User: An arginine on one helix of my target, a bacterial carboxymuconolactone decarboxylase-like domain-containing protein, meets both CDR-L1 and CDR-L2 of an antibody Fv.

The target sequence is: MGEQTALNQKRMELLKKFRSAAPDFMAAEFGVLQKVYSEGALAVKVKRLMSLAIALRAGCINCILSQTQYALDAGATREEILETIEVVVAMSGTTGIAESLRVIEYLDEQGKL

The starting Fv is: VH: DVQLQESGPSLVKPSQTLSLTCSVTGDFITIDNLSWIRKFPGNRLEYMGYVFDDGGRNYNPSLKSRISITRDTSKNQYYLDLNSVTTEDTATYYCANLLYGYWGQGTLVTVSA VL: DIVLTQSPATLSVTPGNSVSLSCRASQSEEFLFHWYQQKSHESPRLLIKADTQRVSGIPSRFSGSGSGTDFTLSINSVETEDFGMYFCQQQSPSRSTFGGGTKLEIK

Computed backbone of the complex, before any changes:
């Protein structure tokens, strides 16, 4: 199992433990996600690519991994993910490149680079 | 205590549009997410889609070209339209709030010539 | 789409005994996991929400557990009113799917 894939699996395991520890709070948070990631003026795929860009700018490892996978699940192509990274780099320079290496490694591990 | 009630025709001809209404009554608790689910002969359940209180929606991809779920907040009513039905659309149709576990009693719709 | 596989399809049990019903997801994802009971000619009744949370009014003999792709509904000391169909459901922010069901019947 690749390093980024393993980190993402750990994130999902810990998230389930968090839900068990704080069920009402996490249910409320899930409601926000349902509202945001509905089809509306923007397609869900676009919202997930926006979320990936935000995660990359923030440098949040767990967020980068989750939003990369969610973009793939929403049908984002390799090309669309790479273009999203280009936007991040235009806004963030070398820091955007460095954070985006995690996306590159995750995609490589999945055979989608 | 919230009550959900499905209504509409029990018989629809092939190629027509199946149209159902879900009426919400009871306590003032707002239904913020209304889903449609159907149960085929043989007890298989299929999630059809939902509409959120602001008009955001998500549909089962297998139905996306044929389905429309809408609402009228002034009447506390939600609507299912399923176009171009075939005999394979014969099922018991339920409206539900899946977050809180409220389900209607279900209405059997038979698609037959 | 996430496919949920429930096993066994039918489970025969003598009242008083305990059982476990299995539901396996085709992939590991961020979703909420729910269990329903449905008796003949009735609507589904939510038993367990968000993996392990028993719904108010549901007897303590029902419990949910699981991690990754494998989820279990346990019924300690089955009572005669417990017979019927049991469904698992996954709920992600954008969609939901149901398992094929397990019929719990008297042995």
């Amino acid at each position: 199992m690749g390093e980024q894939t393993a980190l993402n699996q750990k994130r999902m395991e810990l998230l389930k433990k968090f839900r068990s520890a704080a069920p009402d709070f996490m249910a409320a948070e899930f409601g926000v996600l349902q509202k945001v990631y509905s089809e509306g003026a923007l397609a869900v795929k676009v919202k997930r690519l926006m979320s990936l860009a935000i995660a990359l700018r923030a440098g949040c490892i767990n967020c980068i991994l989750s939003q990369t996978q969610y973009a793939l699940d929403a049908g984002a192509t390799r090309e669309e993910i790479l273009e999203t990274i280009e936007v991040v780099v235009a806004m963030s320079g070398t820091t955007g490149i460095a954070e985006s290496l995690r996306v590159i490694e995750y995609l490589d591990e999945q055979g989608k680079l | 205590d919230v009550q959900l009630q499905e209504s509409g025709p029990s018989l629809v001809k092939p190629s027509q549009t199946l149209s159902l209404t879900c009426s919400v009554t009871g306590d003032f608790i707002t239904i913020d997410n209304l889903s449609w689910i159907r149960k085929f002969p043989g007890n298989r359940l299929e999630y059809m889609g939902y509409v959120f209180d602001d008009g955001g929606r998500n549909y089962n991809p297998s139905l996306k070209s044929r389905i429309s779920i809408t609402r009228d907040t002034s009447k506390n009513q939600y609507y299912l339209d399923l176009n171009s039905v075939t005999t394979e659309d014969t099922a018991t149709y339920y409206c539900a709030n899946l977050l809180y576990g409220y389900w209607g009693q279900g209405t059997l719709v038979t698609v037959s010539a | 789409d996430i496919v949920l596989t429930q096993s066994p399809a039918t489970l025969s049990v003598t009242p008083g005994n305990s059982v476990s019903l299995s539901c396996r997801a085709s992939q590991s994802e961020e979703f909420l996991f729910h269990w329903y009971q449905q008796k003949s000619h009735e609507s589904p009744r939510l038993l367990i929400k968000a993996d392990t949370q028993r719904v108010s009014g549901i007897p303590s003999r029902f419990s949910g557990s699981g991690s990754g792709t494998d989820f279990t509904l346990s019924i300690n000391s089955v009572e005669t009113e417990d017979f019927g169909m049991y469904f698992c459901q996954q709920q992600s922010p954008s969609r939901s799917t149901f398992g094929g069901g397990t019929k719990l019947e008297i042995k």

How does it sit?

Advisor: That arginine is R19. VL covers the helical face around it, including R11, F30 and Y70, while VH reaches Q34, K35 and the loop beyond. Numbering is sequential along each chain; binder residues carry VH or VL, and unlabelled ones are the target's. All structures and outcomes here are computed, with nothing made or measured. Each candidate is compared with the template, the best design so far.

User: What does VH D54E with VL E30M do?

Advisor: Predicted affinity falls. In the template, VH D54 forms a salt bridge with K35, while VL E30 pairs with R11 and hydrogen-bonds to Y70. Methionine cannot replace that charge, though either mutation could explain why the candidate has no reliable pose.

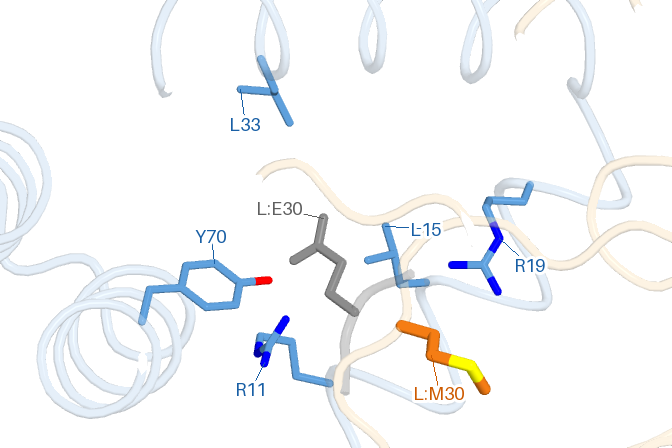
VL E30M is shown near R11, L15 and Y70, with the old side chain gray, the new one orange and target residues blue. In every panel, a dashed line is a polar contact in that particular model; only those that persist from model to model count as bonds in the text.

User: And VL L32I/D51F?

Advisor: The calculation disfavors it, finding no dependable placement. VL L32 lies against R19 and F30, and VL D51 pairs with R19. Replacing an acid with phenylalanine may leave that arginine poorly compensated.

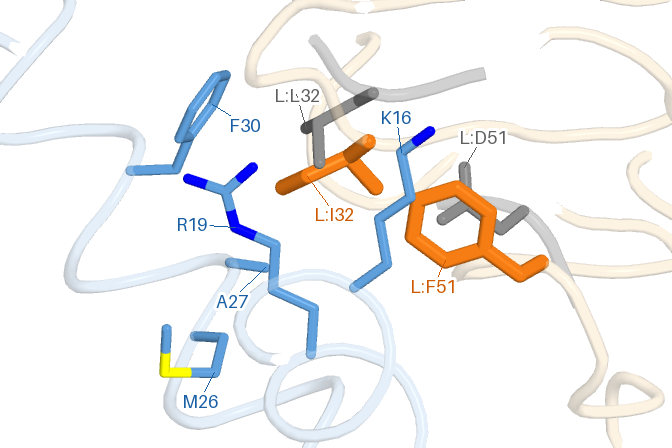
VL L32I/D51F is shown with K16, R19 and F30.

User: How about VL F31Y/P93L?

Advisor: Predicted affinity is essentially unchanged, so the template stays. The leucine keeps proline's contacts with F30 and L33 and adds Q34, but VL Y31 only grazes R19, losing a backbone hydrogen bond.

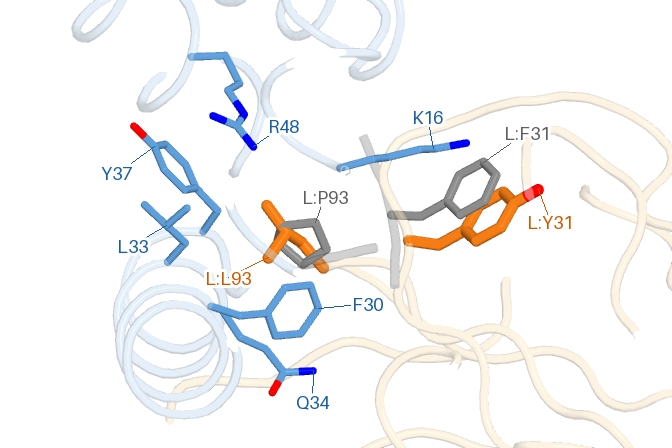
VL F31Y/P93L is shown with K16, F30, L33 and Q34.

User: What about VL S92G/P93R, in CDR-L3?

Advisor: It is less likely to bind, by the model, and its pose is uncertain. VL S92 hardly meets the target, but VL P93 rests on F30 and L33, a nonpolar patch that probably suits arginine poorly.

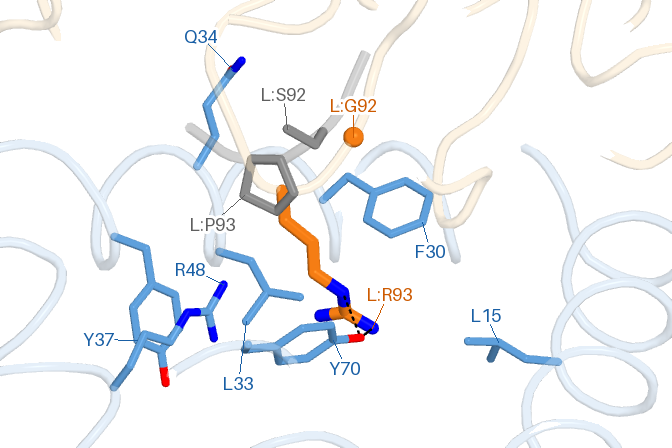
VL S92G/P93R is shown with F30, L33 and R48.

User: And VL S28R/T52S?

Advisor: Predicted affinity drops, with no trustworthy pose. VL S28 only brushes M12, and VL T52 brushes S20, so these contacts do not explain the result.

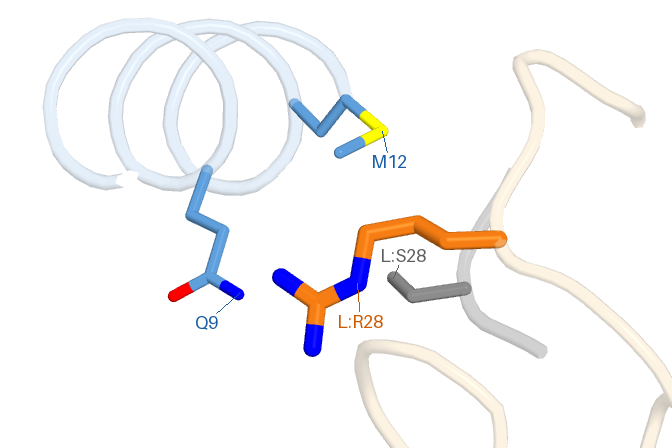
VL S28R is shown beside Q9 and M12.

User: What happens with VL E29Y/L32I?

Advisor: This is disfavored by the calculation, and its placement is unresolved. Removing VL E29 should ease repulsion from D73, but tyrosine adds bulk and isoleucine branches close to the backbone beside R19 and F30. Either may fit badly.

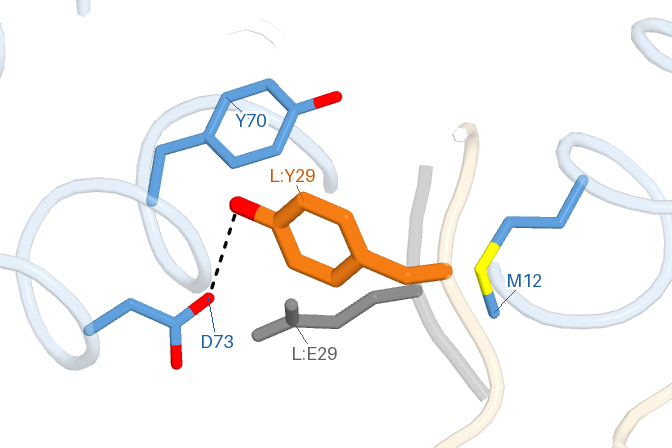
VL E29Y is shown with M12, Y70 and D73.

User: What about VL F31Y alone?

Advisor: Predicted affinity rises, making this the template. The residue trades its backbone bond to R19 for packing on Y70, while VH N58 gains contacts with Y37 and S38. The earlier tie therefore suggests that VL P93L offsets the benefit.

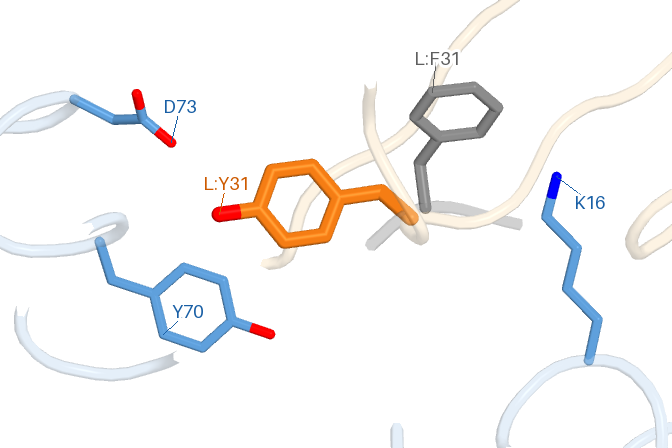
VL F31Y is shown with K16, Y70 and D73.

User: And VH N58G with VL S94K?

Advisor: The model rates it less likely to bind. Both original side chains hydrogen-bond to the backbone of Y37, and VH N58 also reaches S38 and E39. Neither replacement keeps those contacts, and the Fv shifts, suggesting that this loop helps position it.

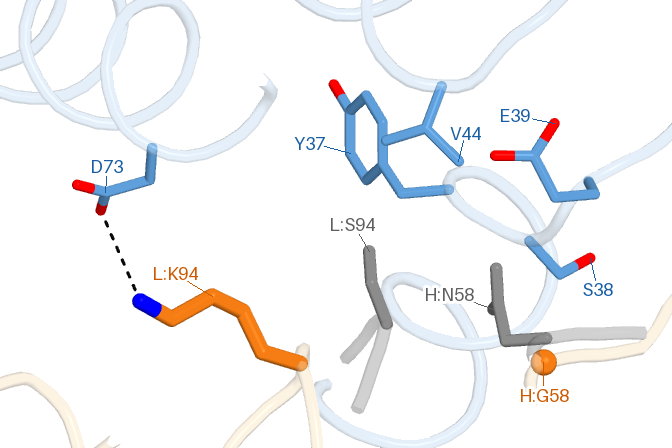
VH N58G and VL S94K are shown with Y37, S38, E39 and D73.

User: How does VH F52H with VL L32N fare?

Advisor: It is favored by the calculation and becomes the template. Histidine keeps K35 but loses Q34, and asparagine only skims R19 and F30. The gain may be indirect: VL Y31 now hydrogen-bonds to Y70, and VL D51 pairs with K16.

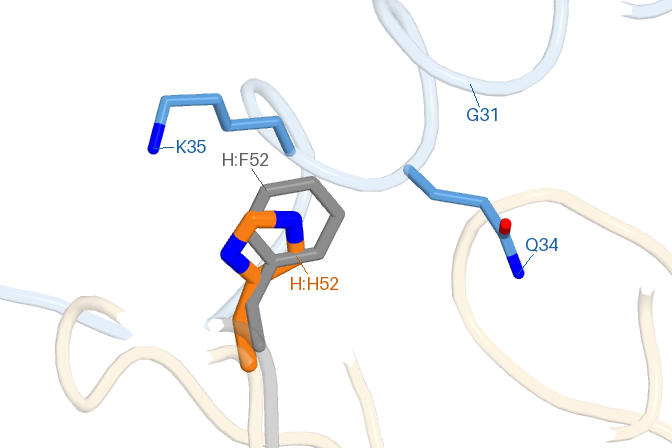
VH F52H is shown with G31, Q34 and K35.

User: And VL Y31F/D51N?

Advisor: Predicted affinity falls sharply, and no convincing pose remains. The pair removes the hydroxyl available to Y70 and the charge facing K16. Both plausibly matter, but their effects cannot be separated.

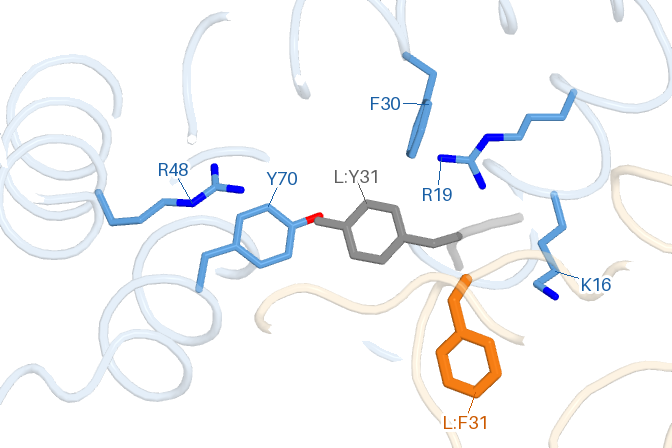
VL Y31F, laid onto the template's pose, is shown with K16, R19 and Y70.

User: What about VH N33V with VL E30D?

Advisor: By the model it is more likely to bind, so both carry forward. Valine packs against Q34, which asparagine hardly reaches. The shorter acid gives up packing on Y70 but keeps that hydrogen bond and the R11 salt bridge.

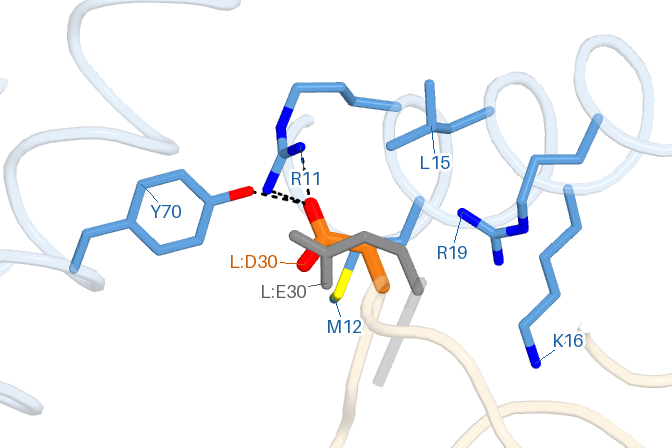
VL E30D is shown with R11, M12, L15 and Y70.

User: And VL S28R/P93S?

Advisor: The calculation strongly disfavors it and cannot place it reliably. VL S28 now rests against M12, where arginine may crowd, and serine offers F30, L33 and Q34 less nonpolar surface than proline.

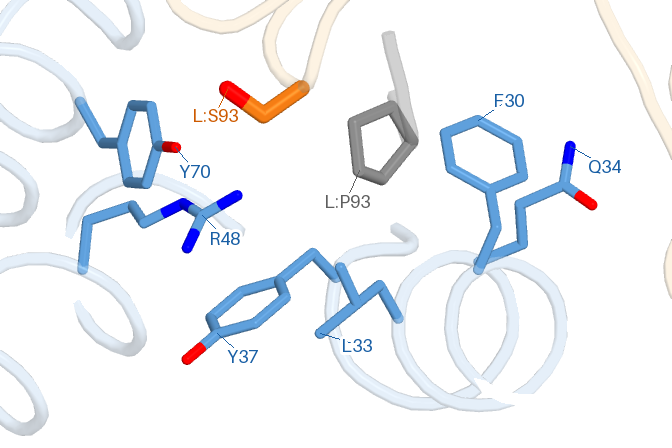
VL P93S, laid onto the template's pose, is shown with F30, L33 and Q34.

User: What does VL E29D/P93T do?

Advisor: Predicted affinity declines. Threonine keeps proline's packing partners and hydrogen-bonds to R48, while VL D29 gains a backbone bond to K16. However, VL S94 loses its bond to Y37, perhaps because CDR-L3 needs proline's rigidity.

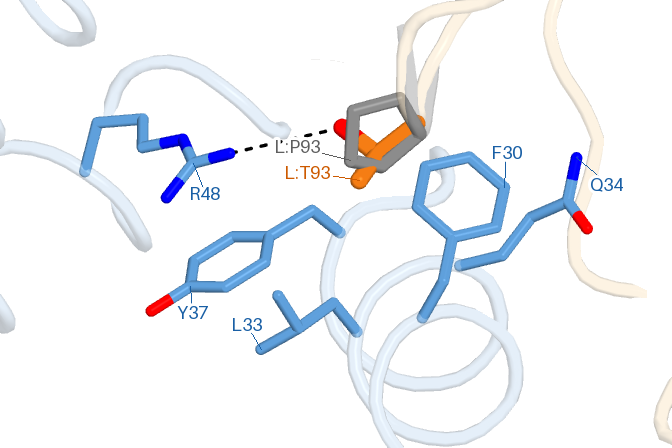
VL P93T is shown with F30, L33, Y37 and R48.

User: How about VH Y50E with VL A50I?

Advisor: Binding is less likely, by the model. VH Y50 bonds to the Q34 backbone and packs on S38, whereas glutamate finds no lasting partner, and neighboring CDR-H2 contacts rearrange. Isoleucine adds A27 to its R19 contact, apparently without compensating.

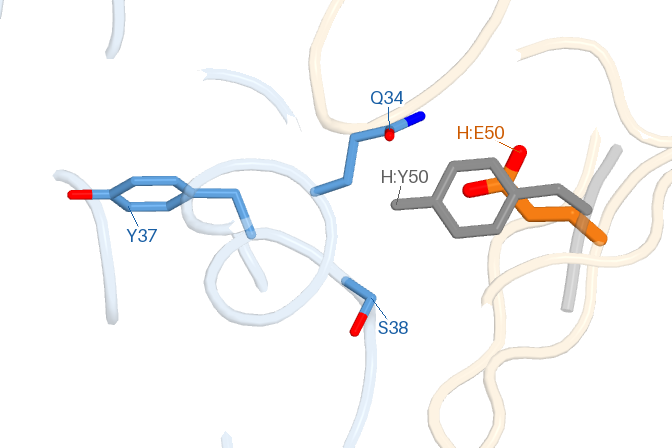
VH Y50E is shown with Q34, Y37 and S38.

User: And VL D30E/Q91E?

Advisor: The pair is disfavored by the calculation. VL E30 regains packing on Y70 and VL E91 still meets F30, but VH V33 loses Q34. Placing a charge against F30's ring may also cost something.

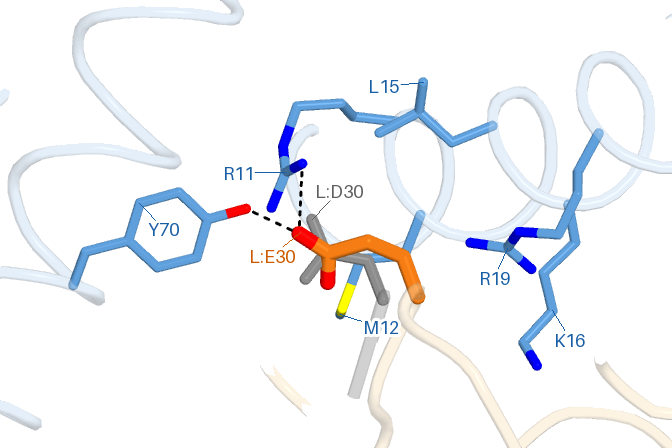
VL D30E is shown with R11, L15 and Y70.

User: What about VL D30G/S94A?

Advisor: Predicted affinity falls steeply, with no credible pose. Glycine removes the acid serving R11 and Y70, and alanine removes the hydroxyl facing Y37's backbone, probably loosening the interface in both places.

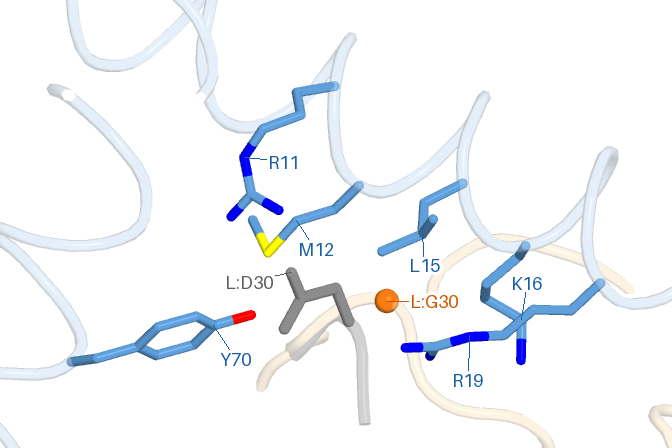
VL D30G is shown with R11, M12, L15 and Y70.

User: And VH D54S/L98N?

Advisor: The calculation favors it, giving a new template. Serine replaces the K35 salt bridge with simple packing, and VH N98 just reaches Q34, where leucine has no stable contact. The contacts do not explain the gain, but that bridge appears dispensable.

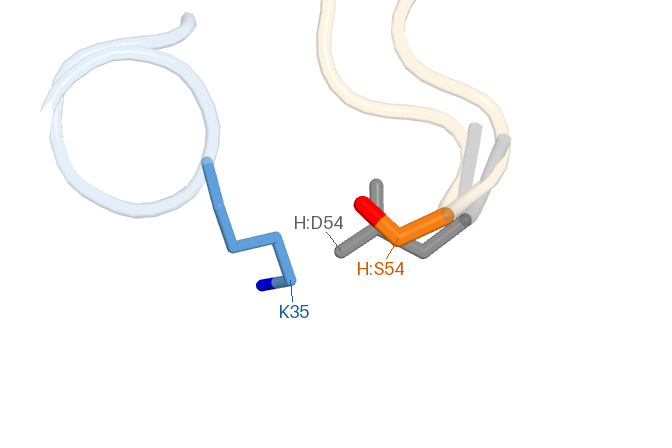
VH D54S is shown beside K35.

User: What happens with VL E29S/S92G?

Advisor: Predicted affinity rises, and both mutations are kept. Serine removes a negative charge near D73 and lightly touches M12, so relieved repulsion is a plausible cause. Glycine, like the serine it replaces, only grazes F30. Its presence here casts suspicion on VL P93R in the earlier pairing.

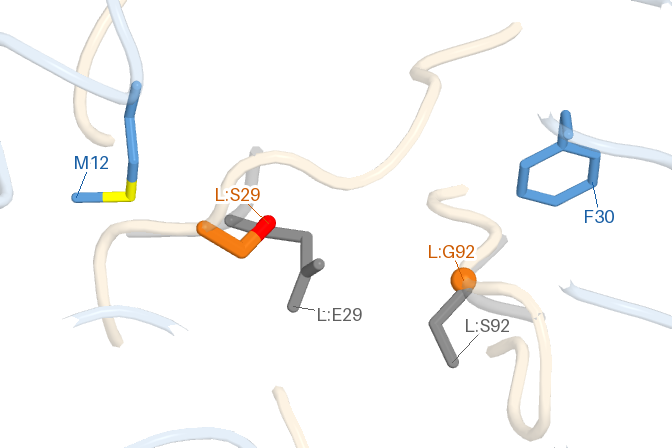
VL E29S/S92G is shown with M12 and F30.

User: Which design is best overall?

Advisor: That last candidate, carrying VH N33V/F52H/D54S/L98N and VL E29S/E30D/F31Y/L32N/S92G. The calculation favors it by a wide margin over the start and is confident in its interface.

Its sequence is: VH: DVQLQESGPSLVKPSQTLSLTCSVTGDFITIDVLSWIRKFPGNRLEYMGYVHDSGGRNYNPSLKSRISITRDTSKNQYYLDLNSVTTEDTATYYCANNLYGYWGQGTLVTVSA VL: DIVLTQSPATLSVTPGNSVSLSCRASQSSDYNFHWYQQKSHESPRLLIKADTQRVSGIPSRFSGSGSGTDFTLSINSVETEDFGMYFCQQQGPSRSTFGGGTKLEIK

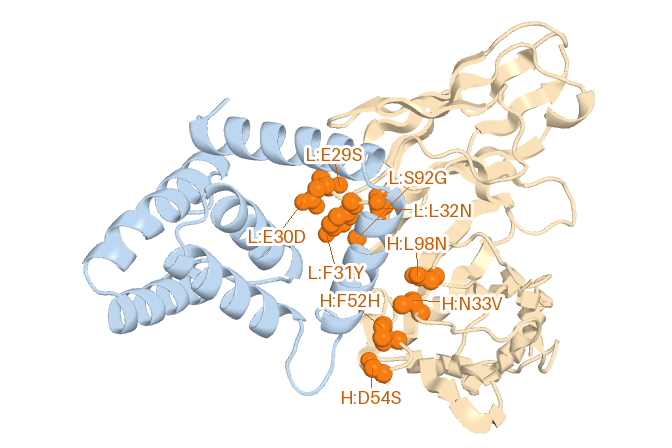
The final complex shows the target in pale blue, the binder in pale orange and side chains that differ from the start as orange spheres.

User: So what does this target want from a binder?

Advisor: The predictions favor acids facing its basic helix: VL D30 for R11 and VL D51 for K16 and R19. Alongside them, VL Y31 and N32 hydrogen-bond to R19 in the final model. The F30/L33 patch suits compact, nonpolar VL P93, with neutral VL Q91 beside it.

From Q34 to E39, the favored contacts are largely hydrogen bonds to the target's backbone, from VH Y50, R57 and N58 and VL S94. VH V33 packs on Q34, and VH H52 and S54 meet K35 without a salt bridge.

Since most mutations come in pairs, individual credit remains tentative. Still, the predictions argue against removing those VL acids or the side chains bonding to the backbone, leaving an acid near D73, putting arginine at VL 28 or isoleucine at VL 32, and replacing VL P93 with a polar residue.